Side-chain edits at the interface of a nanobody with a DUF7684 domain-containing protein

Target, a DUF7684 domain-containing protein from Oxalobacteraceae: MQTPQLTYLHVRPDEELPPIGGLPPFLAVLVVDEVCEEMWRWDVSRWLAASNCRYVAAWGQYCEDWAESVDDANLEAFDYGEVPEERLIVTSSHEDEELEDAFWYARHRARHPVLQLSTTVILHIAQHGRKGELERLYLEA

Starting nanobody (VHH): EVQLVESGGGLVQAGGSLRLSCVASGIDLEDSLIAWYRQPPGNERDWVATIMDDSPYAADSVKGRFTVSRDNAKNTLYLQMNSLEPEDTATYYCWDLQYKIWGQGTLVTVSS

The two are predicted to dock like this:
Amino acid sequence: MQTPQLTYLHVRPDEELPPIGGLPPFLAVLVVDEVCEEMWRWDVSRWLAASNCRYVAAWGQYCEDWAESVDDANLEAFDYGEVPEERLIVTSSHEDEELEDAFWYARHRARHPVLQLSTTVILHIAQHGRKGELERLYLEA
Amino acid sequence: EVQLVESGGGLVQAGGSLRLSCVASGIDLEDSLIAWYRQPPGNERDWVATIMDDSPYAADSVKGRFTVSRDNAKNTLYLQMNSLEPEDTATYYCWDLQYKIWGQGTLVTVSS
């Protein structure tokens, strides 16, 4: 079993989103430490849908809404028509779970129906970063 | 302080080759996601190539002609550009996604 290529990306609420078009197909583990404005959540969701993101495991503040927004952005990118399987973004939300359990799920259970996702991005939405802590928790799950 | 410094750009005839370098300081490239982008005159920056876990990825427009590589001991990212075309004329940039920083860029001009 291959160890995933793990990358940590910190964004602050309302921040202008950095270019991520150079990432190969990836699984995003969304760690939401803040309550965010709905319009910005949509901006993030569209940004993910325009990238090579193919799985979002959402944990934290309003994580169900985050997963739903990504699903909707994926559909919107195809004018609410059929999304080809290789372009489908699969989502899960992990409300009422410990972060470590969400990380375990992302690492050991999250699967895309047609792609092998060897790249993982911890997408951390917070005022302050927690890079070392979150990377360690993910790798130990 | 984290810095990315590109070099190796210049003027080259169509069909020629150049090798670009991006030297990183303040970070280890092995632990980061770093890529080449380019900005043609009057256009937006476009992704060119990324290396992840020693596997290179390249945009379709340069696939087979450009090769990205990394030397971890020198903390340097390379872009080998072969069979250059006038459409490859651009300022080439290193980008580190983790630290959200760009290098200053190095200009490549391909003459016909």

The site comprised strand and loop residues near the target's N terminus, including a proline- and glycine-rich stretch from Pro18 to Pro24. The starting binder met this stretch with all three complementarity-determining regions (CDRs) and with framework residues Tyr37, Trp47 and Trp102. Numbering is sequential along each chain, with no antibody scheme applied.

All structures and binding outcomes here were computed, and none was measured. Each design was made from, and compared with, the best design up to that point, called the baseline.

Design 1. Leucine was put in place of Tyr57 (CDR2), which had rested on target Pro24, and tyrosine in place of Leu97 (CDR3), which had nestled among target Leu9, Pro18, Ile20 and Leu23. When both edits were made, the binder was predicted to bind far worse. Leu57 still met Pro24, while Tyr97 traded Leu9 and Pro18 for target Pro19. The ring may have fitted this hydrophobic patch poorly, but neither edit was tested alone.

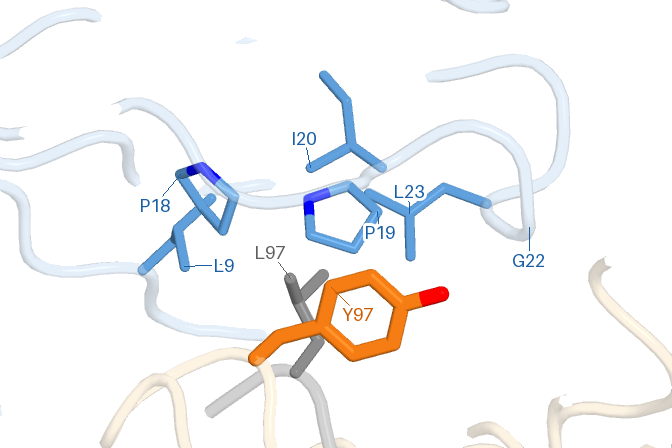
Tyrosine (orange, new) in place of Leu97 (gray, old), with target residues (blue) including Leu9, Pro18, Ile20 and Leu23. Here and below, any dashes link polar atoms that lie close in one sampled model; the description keeps to bonds found in a majority of the models.

Design 2. In CDR2, glycine went in place of Asp53, which had grazed target Gln5, and asparagine in place of Ser55, which had no lasting contact. The variant was predicted to associate with the target more readily than the baseline, and both edits were kept. The Gly53 backbone hydrogen-bonded to Gln5, which Asn55 touched lightly. Glycine's flexibility may have let the loop approach, although either edit could have been responsible.

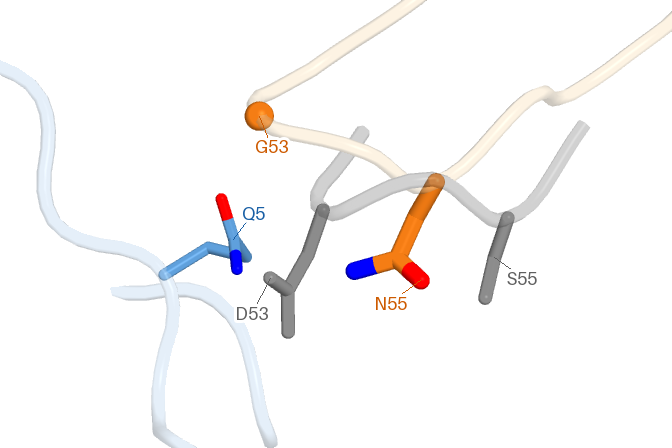
Glycine in place of Asp53 and asparagine in place of Ser55, beside target Gln5.

Design 3. Serine was put in place of Asp54, a CDR2 residue with no consistent target contact. Modelled engagement with the target remained about steady, and the edit was not kept. Ser54 also found no partner, suggesting that charge mattered little here.

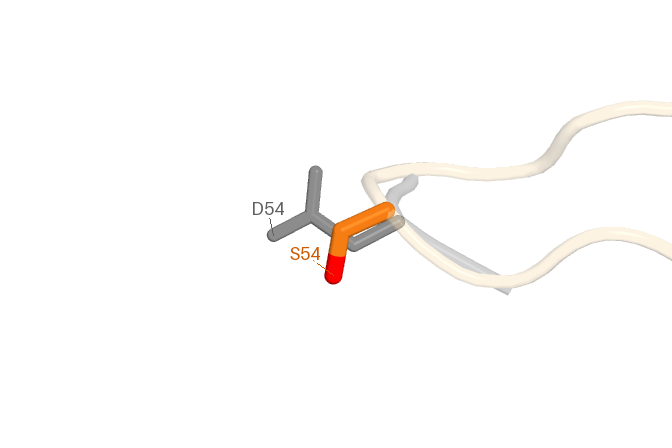
Serine in place of Asp54, with no target residue near enough to draw.

Design 4. Valine went in place of Leu33 (CDR1), which had lain against target Leu23. With valine there, the binder was predicted to outbind the baseline, and replaced it. Val33 met target Thr7, and binder Asn55 and Tyr57 gained hydrogen bonds to target Gln5, although binder Trp47 left target Gly21. The shorter side chain probably let CDR2 settle against the target strand.

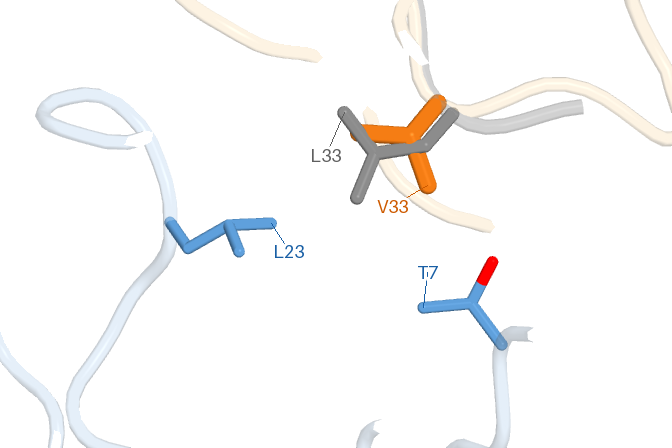
Valine in place of Leu33, with target Thr7 and Leu23.

Design 5. Threonine was put in place of Met52 (CDR2), which had contacted target Gln5, Thr7 and Thr119, and phenylalanine in place of Leu97, which had contacted target Leu9, Pro18 and Leu23. In predicted binding, the pair made the binder far inferior to the baseline. Thr52 met target Pro24 instead, Phe97 lay on target Ile20, Gly22 and Leu23, and binder Asn55 and Tyr57 lost their bonds to Gln5. Methionine's lost reach, the ring's bulk or both may have displaced the binder, outweighing contacts gained elsewhere.

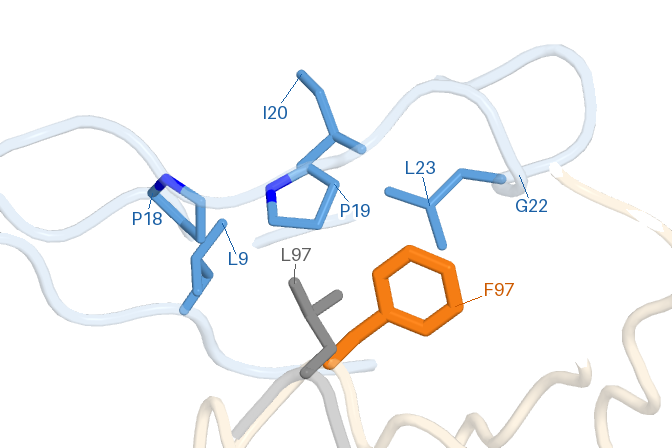
Phenylalanine in place of Leu97, with target Leu9, Pro18, Ile20, Gly22 and Leu23.

Design 6. Alanine went in place of Thr50 (CDR2), which had hydrogen-bonded to the backbone of target Gly22. Once this edit was made, the binder was expected to bind worse. Ala50 only brushed Gly22, and binder Tyr57 lost its bond to target Gln5. A glycine offers mainly its backbone to a partner, so the threonine hydroxyl was probably a useful anchor.

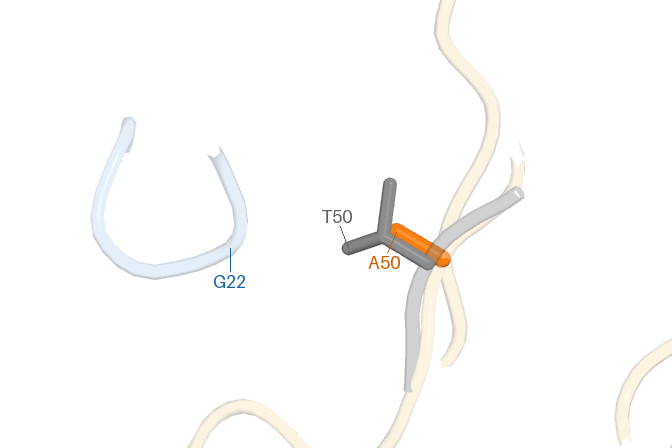
Alanine in place of Thr50, beside target Gly22.

Design 7. Threonine was put in place of Lys100 (CDR3), which had hydrogen-bonded to the backbone of target His10, formed a salt bridge with target Glu15 and leaned on target Pro18. The variant was computed to associate far less readily than the baseline. Thr100 retained only Pro18, and the bonds from binder Asn55 and Tyr57 to target Gln5 disappeared. Threonine was presumably too short to reach lysine's polar partners.

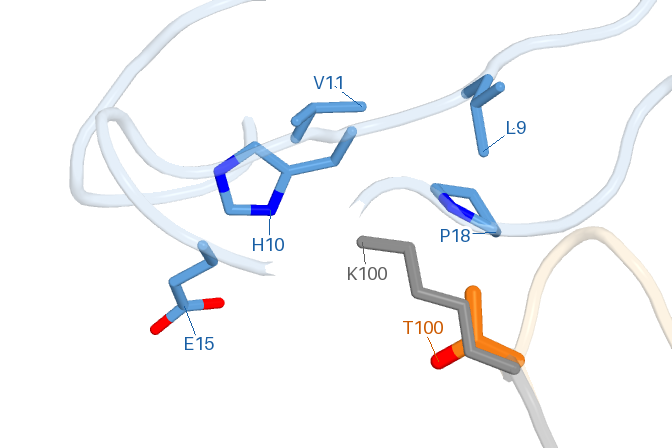
Threonine in place of Lys100, near target His10, Glu15 and Pro18.

Design 8. Threonine went in place of Tyr57, which had hydrogen-bonded to target Gln2 and Gln5 and touched target Pro24, and lysine in place of Trp95 (CDR3), which had covered target Pro18 and Pro19. Predicted engagement with the target faded sharply. The variant could not be placed reliably, so its contacts offered no explanation. Aromatic rings generally stack well on prolines, and losing either ring may have been costly.

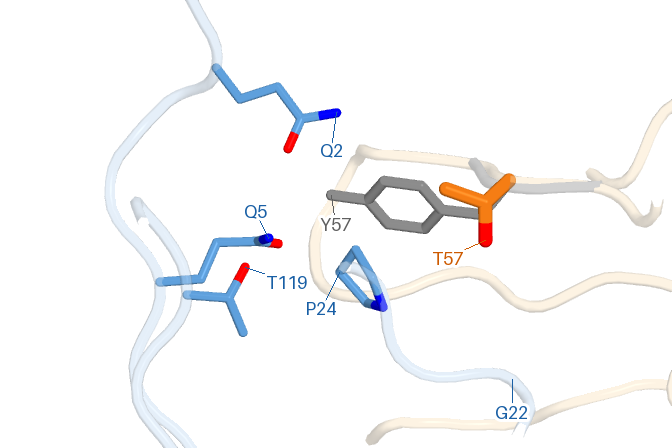
Threonine in place of Tyr57, overlaid on the baseline's pose, near target Gln2, Gln5 and Pro24.

Design 9. Asparagine was put in place of Gln98 (CDR3), which had hydrogen-bonded to target Thr7. With this edit, the modelled binder appeared to outbind the baseline, and it was carried forward. Asn98 kept the Thr7 bond and added another to the backbone of target Tyr8. Shortening the side chain by a methylene likely aligned its amide with the strand.

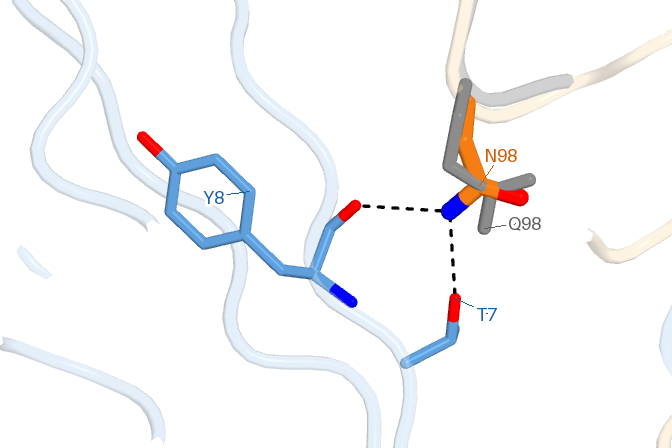
Asparagine in place of Gln98, with target Thr7 and Tyr8.

Design 10. Histidine went in place of Asn98, the partner of target Thr7 and Tyr8. In terms of predicted binding, this made the binder inferior to the baseline. His98 lost both hydrogen bonds and lay against target Lys131, while binder Leu97 left target Ile20. The ring probably could not reproduce the small amide's geometry.

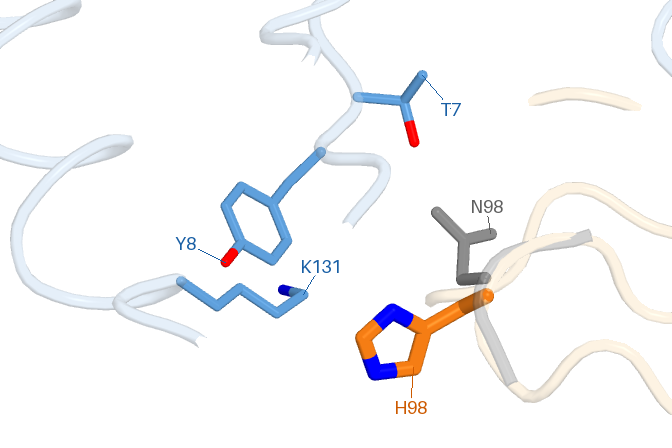
Histidine in place of Asn98, with target Thr7, Tyr8 and Lys131.

Design 11. Valine was put in place of Leu97, which had sat among target Leu9, Pro18, Ile20 and Leu23. After this edit, the binder was predicted to bind about equally well, and leucine was retained. Val97 only skimmed target Leu9, Pro19 and Ile20, but binder Trp95 gained a hydrogen bond to the Pro19 backbone. That bond may have offset the looser packing.

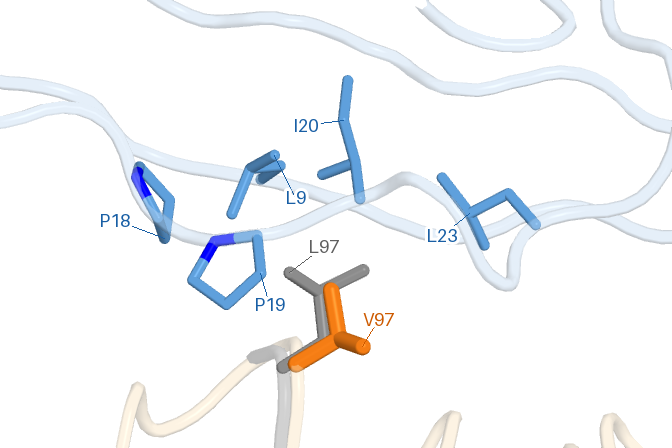
Valine in place of Leu97, with target Leu9, Pro18, Pro19, Ile20 and Leu23.

Design 12. Glutamine went in place of Lys100, which had engaged target His10, Glu15 and Pro18 while lying near the like charge of target Arg12. The variant was predicted to associate about as readily as the baseline, and lysine stayed. Gln100 lost the salt bridge but kept the His10 backbone bond and touched target Leu9 and Pro18. Reaching that backbone thus seemed more important than the charge, whose attraction to Glu15 may have been partly cancelled by Arg12.

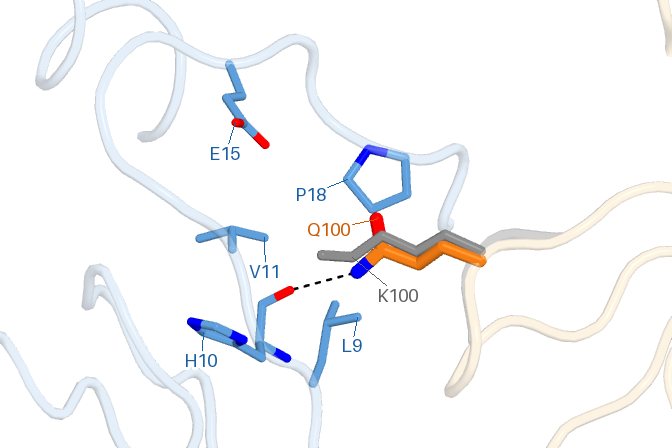
Glutamine in place of Lys100, near target Leu9, His10, Glu15 and Pro18.

Design 13. Aspartate was put in place of Lys100, again the partner of target His10, Glu15 and Pro18. Computed engagement with the target fell steeply. Asp100 made only glancing contact with Pro18, which binder Trp95 no longer touched, and binder Asn55 and Tyr57 lost their bonds to target Gln5. The short acid probably could not reach His10 and may also have been repelled by Glu15.

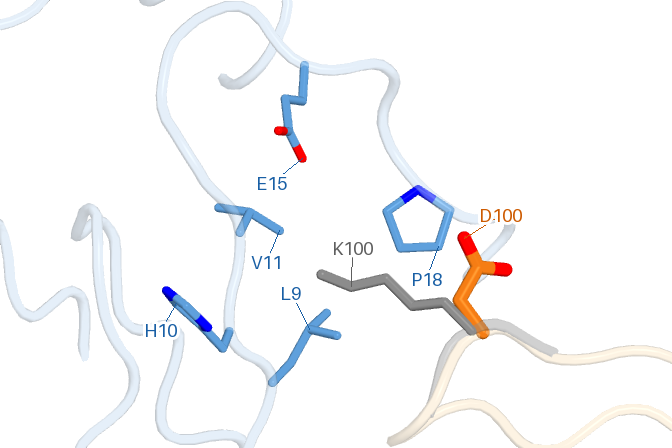
Aspartate in place of Lys100, near target His10, Glu15 and Pro18.

Design 14. Asparagine went in place of Val33, which had contacted target Thr7 and Leu23, and tyrosine in place of Lys100, which had contacted target His10, Glu15 and Pro18. With both present, the binder was predicted to underperform the baseline by a wide margin. No dependable arrangement of the complex emerged, leaving the cause unresolved. A polar amide beside Leu23 and a bulky ring near His10 were both plausible liabilities.

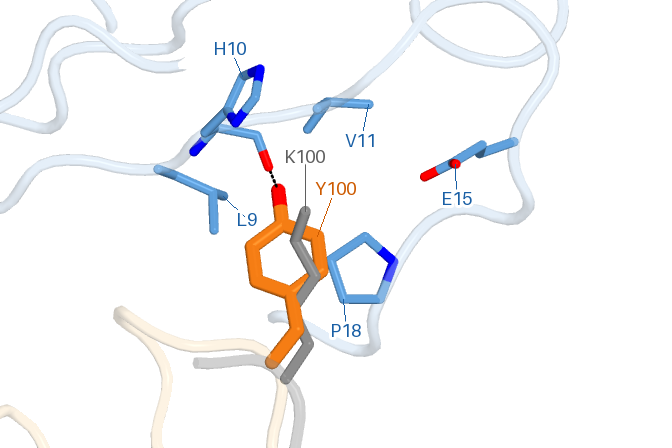
Tyrosine in place of Lys100, near target His10, Glu15 and Pro18.

Design 15. Aspartate was put in place of Asn98, which had bonded to target Thr7 and Tyr8, and glutamine in place of Lys100, which had engaged target His10, Glu15 and Pro18. In modelled binding, the pair left the binder inferior to the baseline. Asp98 exchanged its hydrogen bonds for a salt bridge with target Lys131, while Gln100 held the His10 backbone. Because glutamine alone had been about neutral, aspartate was the likelier cause, perhaps because a carboxylate cannot donate hydrogen bonds as an amide does.

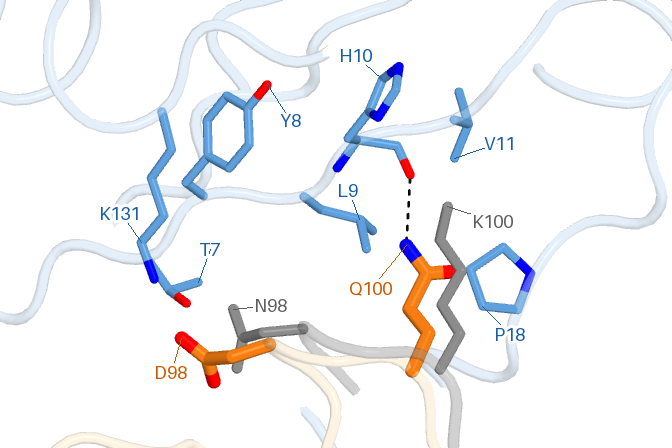
Aspartate in place of Asn98 and glutamine in place of Lys100, near target Thr7, Tyr8, His10 and Lys131.

The best overall was design 9, which carried Val33, Gly53, Asn55 and Asn98. It was predicted to bind far better than the starting nanobody, with a confidently modelled interface.

Final sequence: EVQLVESGGGLVQAGGSLRLSCVASGIDLEDSVIAWYRQPPGNERDWVATIMGDNPYAADSVKGRFTVSRDNAKNTLYLQMNSLEPEDTATYYCWDLNYKIWGQGTLVTVSS

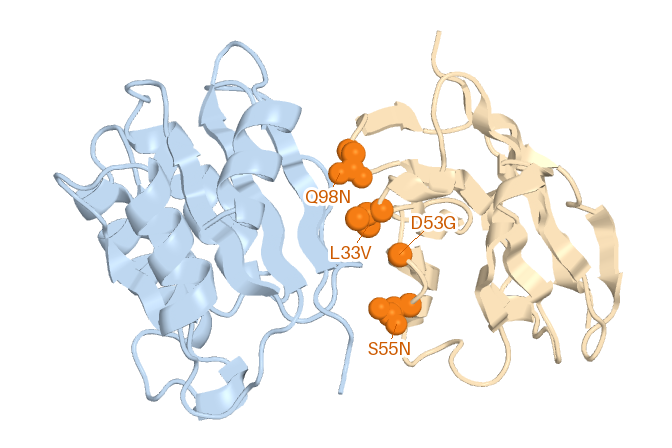
The final complex, with the target pale blue, the binder pale orange and side chains that differ from the start as orange spheres.

Taken together, the predictions favored hydrogen bonds to the target's backbone, made by side chains of suitable length. These were a hydroxyl at binder position 50 for target Gly22, a short amide at 98 for target Tyr8 and neighboring Thr7, and a long lysine or glutamine at 100 for target His10. Salt bridges appeared to matter less.

For packing, the predictions favored a compact valine at 33 and an aliphatic residue, leucine or valine, at 97. The preferred interface also set binder Tyr37, Trp95 and Trp102 against the target's Pro18–Pro19 pair, and gathered binder Met52, Asn55 and Tyr57 around target Gln5, with glycine at 53, although none of these was tested singly. The predictions disfavored alanine at 50, histidine and probably aspartate at 98, and especially the short threonine or aspartate at 100. Aromatic rings at 97 or 100, asparagine at 33 and replacements of Met52, Tyr57 or Trp95 also seemed best avoided, though that evidence came only from paired edits.